User: What is the target, and where does the minibinder sit on it?

Target sequence: MITIYGIPEEVGRCYSCKEAVRLCNEYGIEYKFIPVLYNTEDGFDYHRDTIISLAKLLNKQNLSIMYPQIFIDDKPVGGLSGLKSYIGDIYE

Starting binder: NMLQVVIEIAKELLEEAEKNGLSEDEYYDLASEKWNEMREIFKKNGVSERKIDKYFMIFTFLSQMGKEGFEEESKKLQ

Here is the predicted structure of the unmutated complex.
């Protein structure tokens, strides 16, 4: 079970977020995508409570978090590079 | 102003990443360095933590979009 905190495609163009989802789909890996931003009529806004919860999971003292942030079985693996490493270990 | 500073830093990050062909990890490191420097300047100038958090989310939005997205979205903010 992979959990991806990221910027959804309808809000912005996060290429690493998109690639992470693409890789999960390619390898048939079950995943959950948790958006940190959402569209408003005039732009975008932040899921602040979600980001605070993420900061706690990462043991960070502030909200300066780059996206995507990926968890595999509730263990943080970082961003896209961590997911690729996991996939390489499992399927190579 | 803070918005213009954030836009300029995000632009510098994207340009440097493209010019140097940064890996994802290198991009994360550079982005963190640039934001941490800017965050300290904001703190020393008395900017509230809530305002700093808001501008970090704008920085995150702009820096995660890629160059094409950056041009489009930064214009909307200005």
């Amino acid at each position: 079970m992979i959990t991806i905190y990221g910027i959804p495609e309808e809000v912005g163009r996060c290429y690493s977020c998109k690639e992470a989802v693409r890789l999960c789909n390619e390898y048939g890996i079950e995943y959950k995508f948790i958006p940190v931003l959402y569209n408003t009529e005039d732009g975008f806004d932040y899921h602040r409570d979600t980001i605070i919860s993420l900061a706690k999971l990462l043991n960070k003292q502030n909200l300066s978090i780059m996206y995507p942030q990926i968890f595999i079985d509730d263990k943080p693996v970082g961003g896209l590079s961590g997911l690729k490493s996991y996939i390489g270990d499992i399927y190579e | 102003n803070m918005l213009q500073v954030v836009i300029e830093i995000a632009k510098e990050l994207l340009e440097e990443a493209e010019k140097n062909g940064l890996s994802e990890d290198e991009y994360y490191d550079l982005a963190s360095e640039k934001w941490n420097e800017m965050r300290e300047i904001f703190k020393k100038n008395g900017v509230s933590e809530r305002k700093i958090d808001k501008y970090f989310m704008i920085f995150t939005f702009l820096s995660q979009m890629g160059k094409e997205g950056f041009e489009e979205e930064s214009k909307k903010l200005q």

Model: The target is a glutaredoxin from Straboviridae. The binder, mainly through helices 2 and 3, covers the target's loops around C14 and M66, strand residues L37, F44 and Y46, and a helical patch at S81. All structures and binding effects here are computed, so they are plausible guesses rather than measurements.

User: What does D53L do to binding?

Model: Nothing notable is predicted. On binder helix 3, leucine gives up a salt bridge to target R48, keeps touching L63 and adds Y46, perhaps an even trade. The starting design remains the reference.

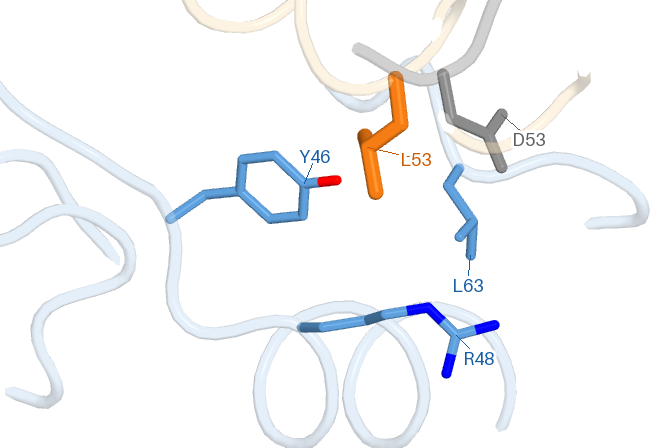
D53L beside target Y46, R48 and L63, with the old side chain gray, the new one orange and target residues blue. Dashes in these pictures mark polar contacts in a single prediction; only those that persist from model to model count as bonds in the text.

User: Is the interaction likely to be reinforced by M57Q/M65Q?

Model: Yes, it is predicted to be reinforced. Binder Q57 loses methionine's contact with target I51 but stays against Y46 and hydrogen-bonds to Y67 and the L63 backbone. Binder Q65, also on helix 3, bonds to the target's R13 backbone. Either mutation could be responsible, and both enter the reference.

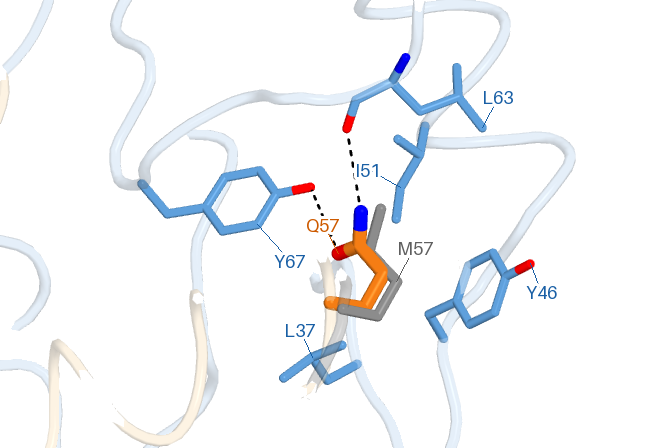
M57Q among target L37, Y46, I51, L63 and Y67.

User: Is the Q64A variant worse at binding than the reference?

Model: No, it is predicted to be better, and it becomes the reference. Glutamine touches target I7, M66 and Y67 and bonds to the Y67 backbone, whereas alanine simply rests against C14. A small residue may fit this spot more comfortably.

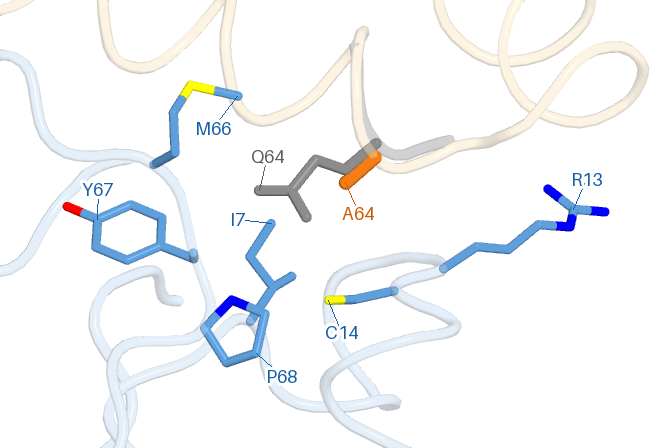
Q64A near target I7, C14, M66 and Y67.

User: Would T60A make the binder bind any differently?

Model: Yes, more strongly in the prediction, so A60 is carried forward. Both residues contact target Y67, while binder E24 gains contacts with target G79 and S81. Trimming helix 3 may let the binder settle better.

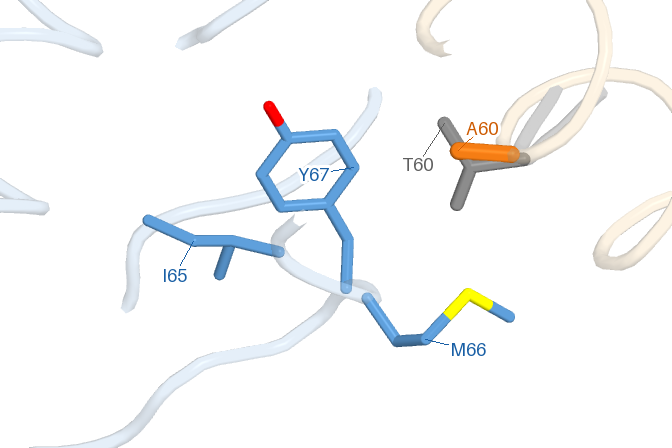
T60A beside target I65, M66 and Y67.

User: What does Q57I/F61Y do to binding?

Model: It weakens predicted binding. Isoleucine cannot make glutamine's hydrogen bond to target Y67. Tyrosine bonds to the target's V11 backbone but loses contact with G12. The effects cannot be separated, and neither mutation is kept.

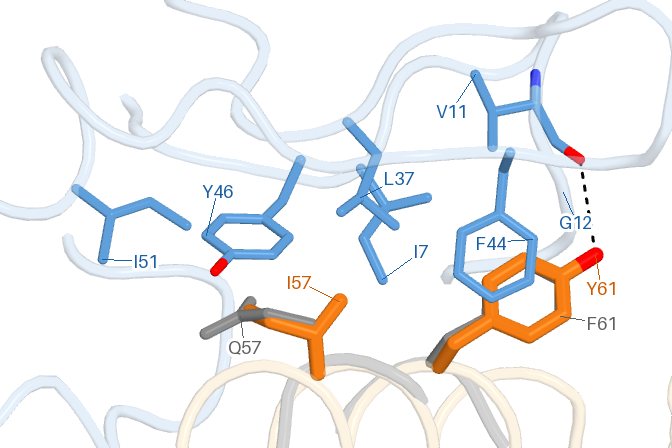
Q57I/F61Y with target V11, G12, L37, F44 and Y46.

User: Is A64S likely to reinforce the interaction?

Model: No, it is expected to stay as is. Serine still touches target C14 and adds a hydrogen bond to the R13 backbone. Small size seems to matter more than that bond, and the reference keeps alanine.

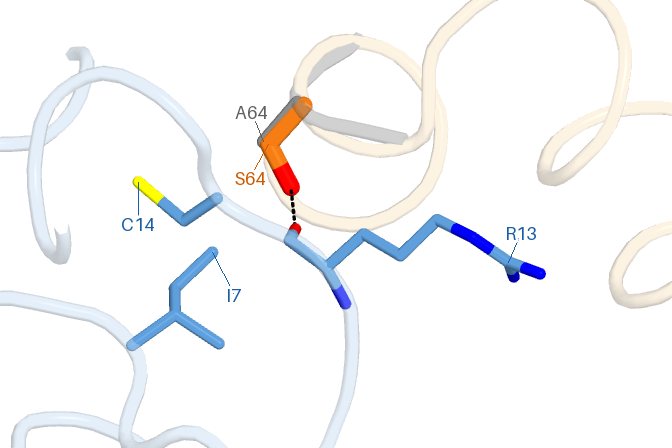
A64S near target I7, R13 and C14.

User: Is the E24R/I58F variant worse than the reference?

Model: Yes, its predicted binding is far worse. On binder helix 2, E24 hydrogen-bonds to target S16, S81 and the backbone of L80 and S81, while arginine only grazes S16. Binder F58 sits against target F44. The lost glutamate network is the likelier cause, though neither mutation is tested alone.

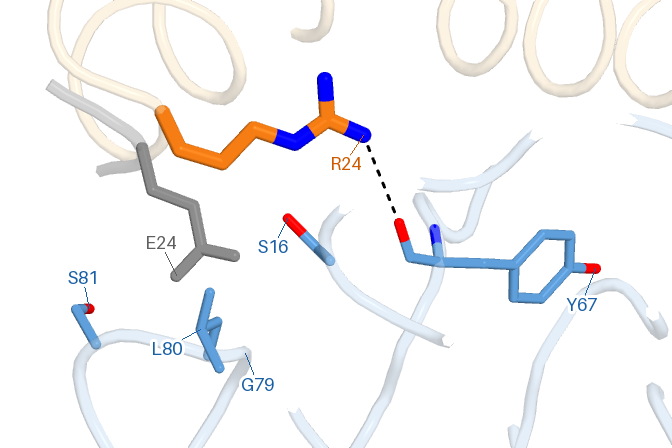
E24R beside target S16, G79, L80 and S81.

User: Would R39K change binding?

Model: No, computed binding is essentially no different. Arginine on helix 2 leans on target N62, and lysine hardly reaches it, so that contact appears dispensable. R39 stays.

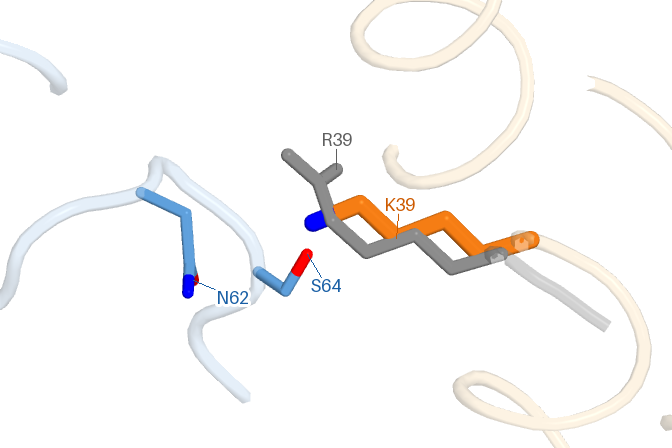
R39K near target N62 and S64.

User: What does Q57I/Q65W do?

Model: It greatly weakens predicted binding. Isoleucine still meets target Y46, and tryptophan lies against G12 and R13, but the hydrogen bonds to Y67 and the R13 backbone disappear. Hydrophobic contact seems a poor substitute for this pair of glutamines.

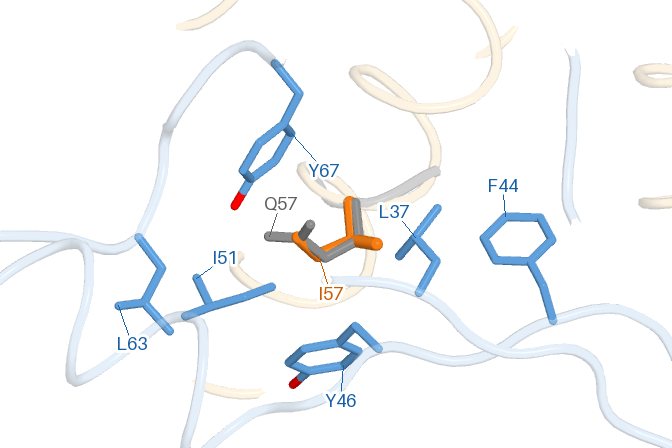
Q57I among target Y46, I51, L63 and Y67.

User: Is the interaction likely to be reinforced by D53A/K54R?

Model: No, it is predicted to be undermined. Alanine drops the salt bridge to target R48, while arginine forms one with D45. Since D53L tolerates losing the same bridge, the cause may be alanine's smaller surface, the arginine, or binder E24's reduced contact with target G79 and S81.

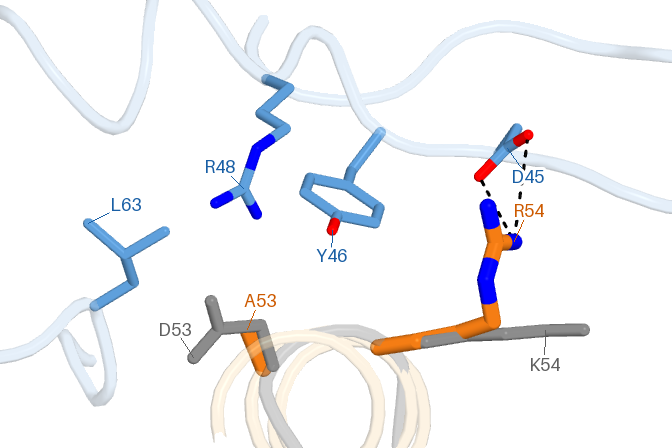
D53A/K54R beside target D45, Y46, R48 and L63.

User: Is the Y27Q variant a worse binder than the reference?

Model: No, it is modelled as equivalent. This helix 2 tyrosine only brushes target M66, and glutamine makes no lasting contact, so there is probably little to lose. Y27 stays.

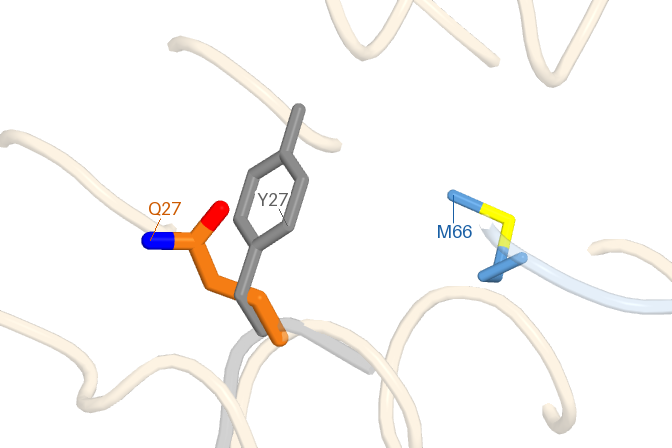
Y27Q near target M66.

User: Would D25T/F61I leave binding any different?

Model: Yes, it is predicted to be much weaker. Threonine loses aspartate's hydrogen bond to target S81. Isoleucine keeps target L37 and F44 but, unlike the phenyl ring, misses V11 and G12. Either loss could matter.

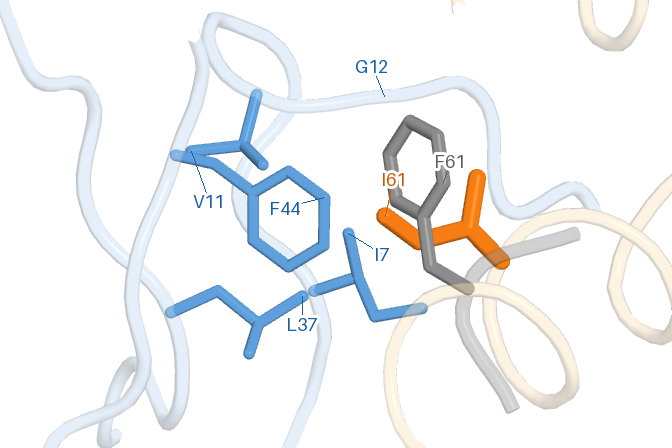
F61I among target V11, G12, L37 and F44.

User: What does F56H/Q57W do to binding?

Model: It weakens modelled binding sharply. Histidine exchanges packing against target I65 and M66 for a hydrogen bond to the I65 backbone. Tryptophan spreads over target L37, F44, D45 and Y46 but loses the bond to Y67. Polarity at 56, bulk at 57 or that missing bond could each contribute.

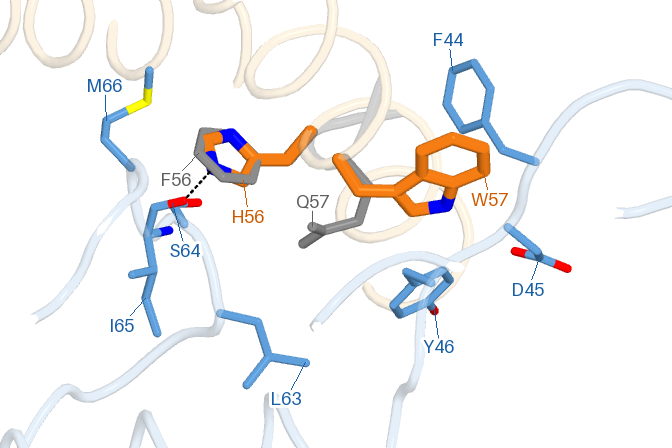
F56H/Q57W with target F44, Y46, S64, I65 and M66.

User: Is R39L likely to reinforce the interaction?

Model: No, it is expected to undermine it. Leucine loses touch with target N62, but lysine nearly does too without penalty, so the contacts do not explain this. A positive or polar side chain may suit the position better.

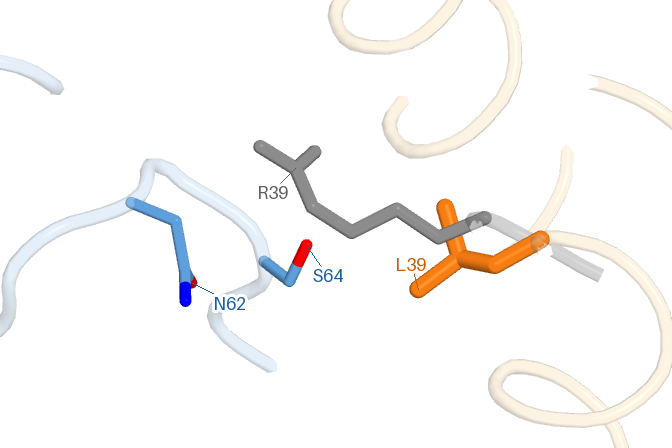
R39L near target N62 and S64.

User: Is the A31I/D53E variant worse at binding?

Model: No, it is predicted to be equivalent. On helix 2, isoleucine touches target M66 just as alanine does. Glutamate preserves the salt bridge to target R48 and adds a hydrogen bond to Y46. With no net benefit, the reference stands.

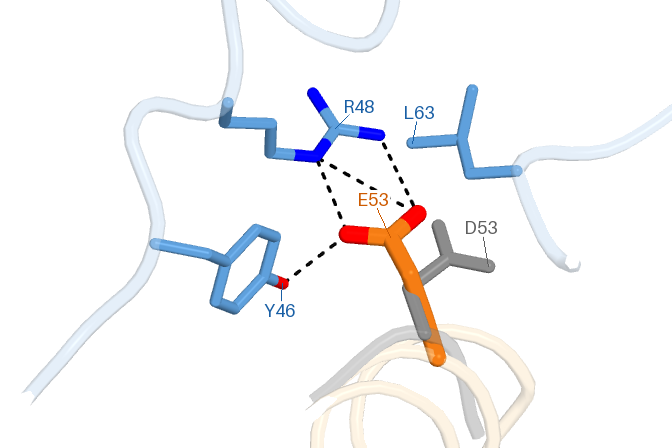
D53E beside target Y46, R48 and L63.

User: Would E68D make any difference?

Model: No, essentially none is predicted. Glutamate on helix 4 only skims target R13, and the shorter aspartate has no stable partner. The position looks peripheral, and E68 stays.

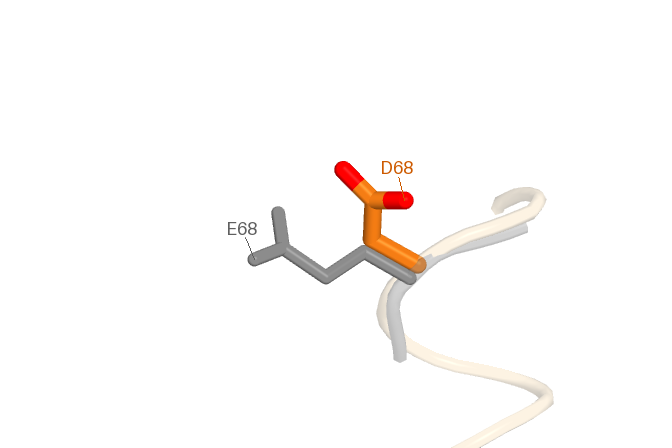
E68D, with no target residue close enough to be drawn.

User: What does W35F do to binding?

Model: It strengthens predicted binding and joins the reference. Tryptophan on helix 2 hydrogen-bonds to target S64, whereas phenylalanine nestles against S64, I65 and M66. Binder F56 meanwhile shifts from target I65 and M66 to L63. The smaller, nonpolar ring may fit this loop better.

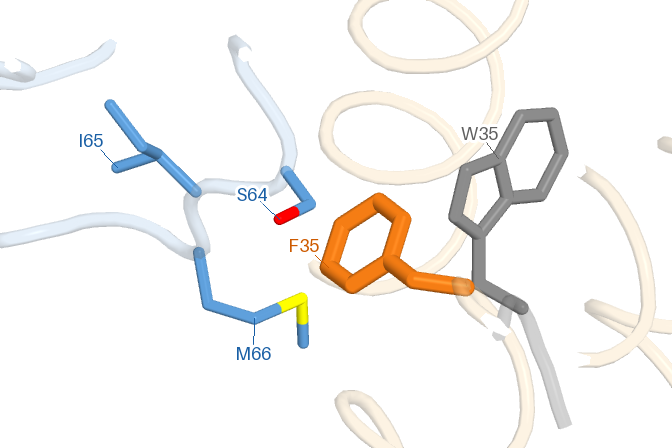
W35F beside target S64, I65 and M66.

User: Which design is best overall?

Model: The W35F/M57Q/T60A/Q64A/M65Q variant, which is predicted to bind far better than the start, with a confidently modelled interface.

Its sequence: NMLQVVIEIAKELLEEAEKNGLSEDEYYDLASEKFNEMREIFKKNGVSERKIDKYFQIFAFLSAQGKEGFEEESKKLQ

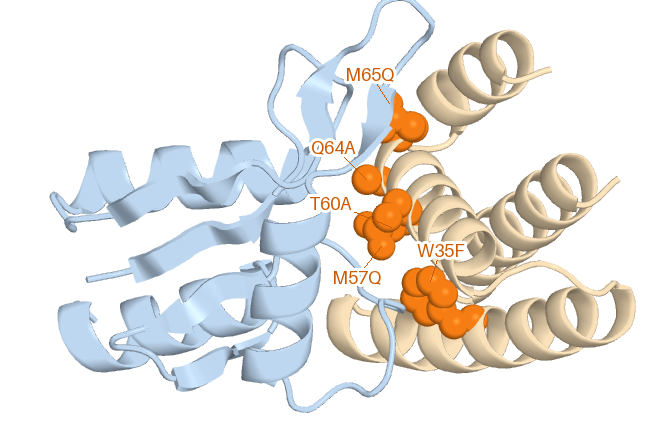
The final complex, with the target pale blue, the binder pale orange and side chains that differ from the start as orange spheres.

User: What does this target want from a binder?

Model: On binder helix 3, the predictions favor small residues facing target Y67 and C14: alanine at 60, and alanine or serine at 64. They also favor glutamines at 57 and 65, judged together, to hydrogen-bond with the target's loops. On helix 2, they prefer phenylalanine at 35 against target S64 to M66, and arginine or lysine over leucine at 39.

Less certainly, because the evidence comes from paired mutations, they favor acidic residues at 24 and 25 near target S81 and phenylalanines at 56 and 61. Binder positions 27 and 68 tolerate the changes tried, and 53 accepts leucine as well as aspartate. The predictions argue against reversing the charge at 24, replacing the two glutamines with hydrophobic residues, or choosing a larger side chain at 35 or 64 just for its hydrogen bond.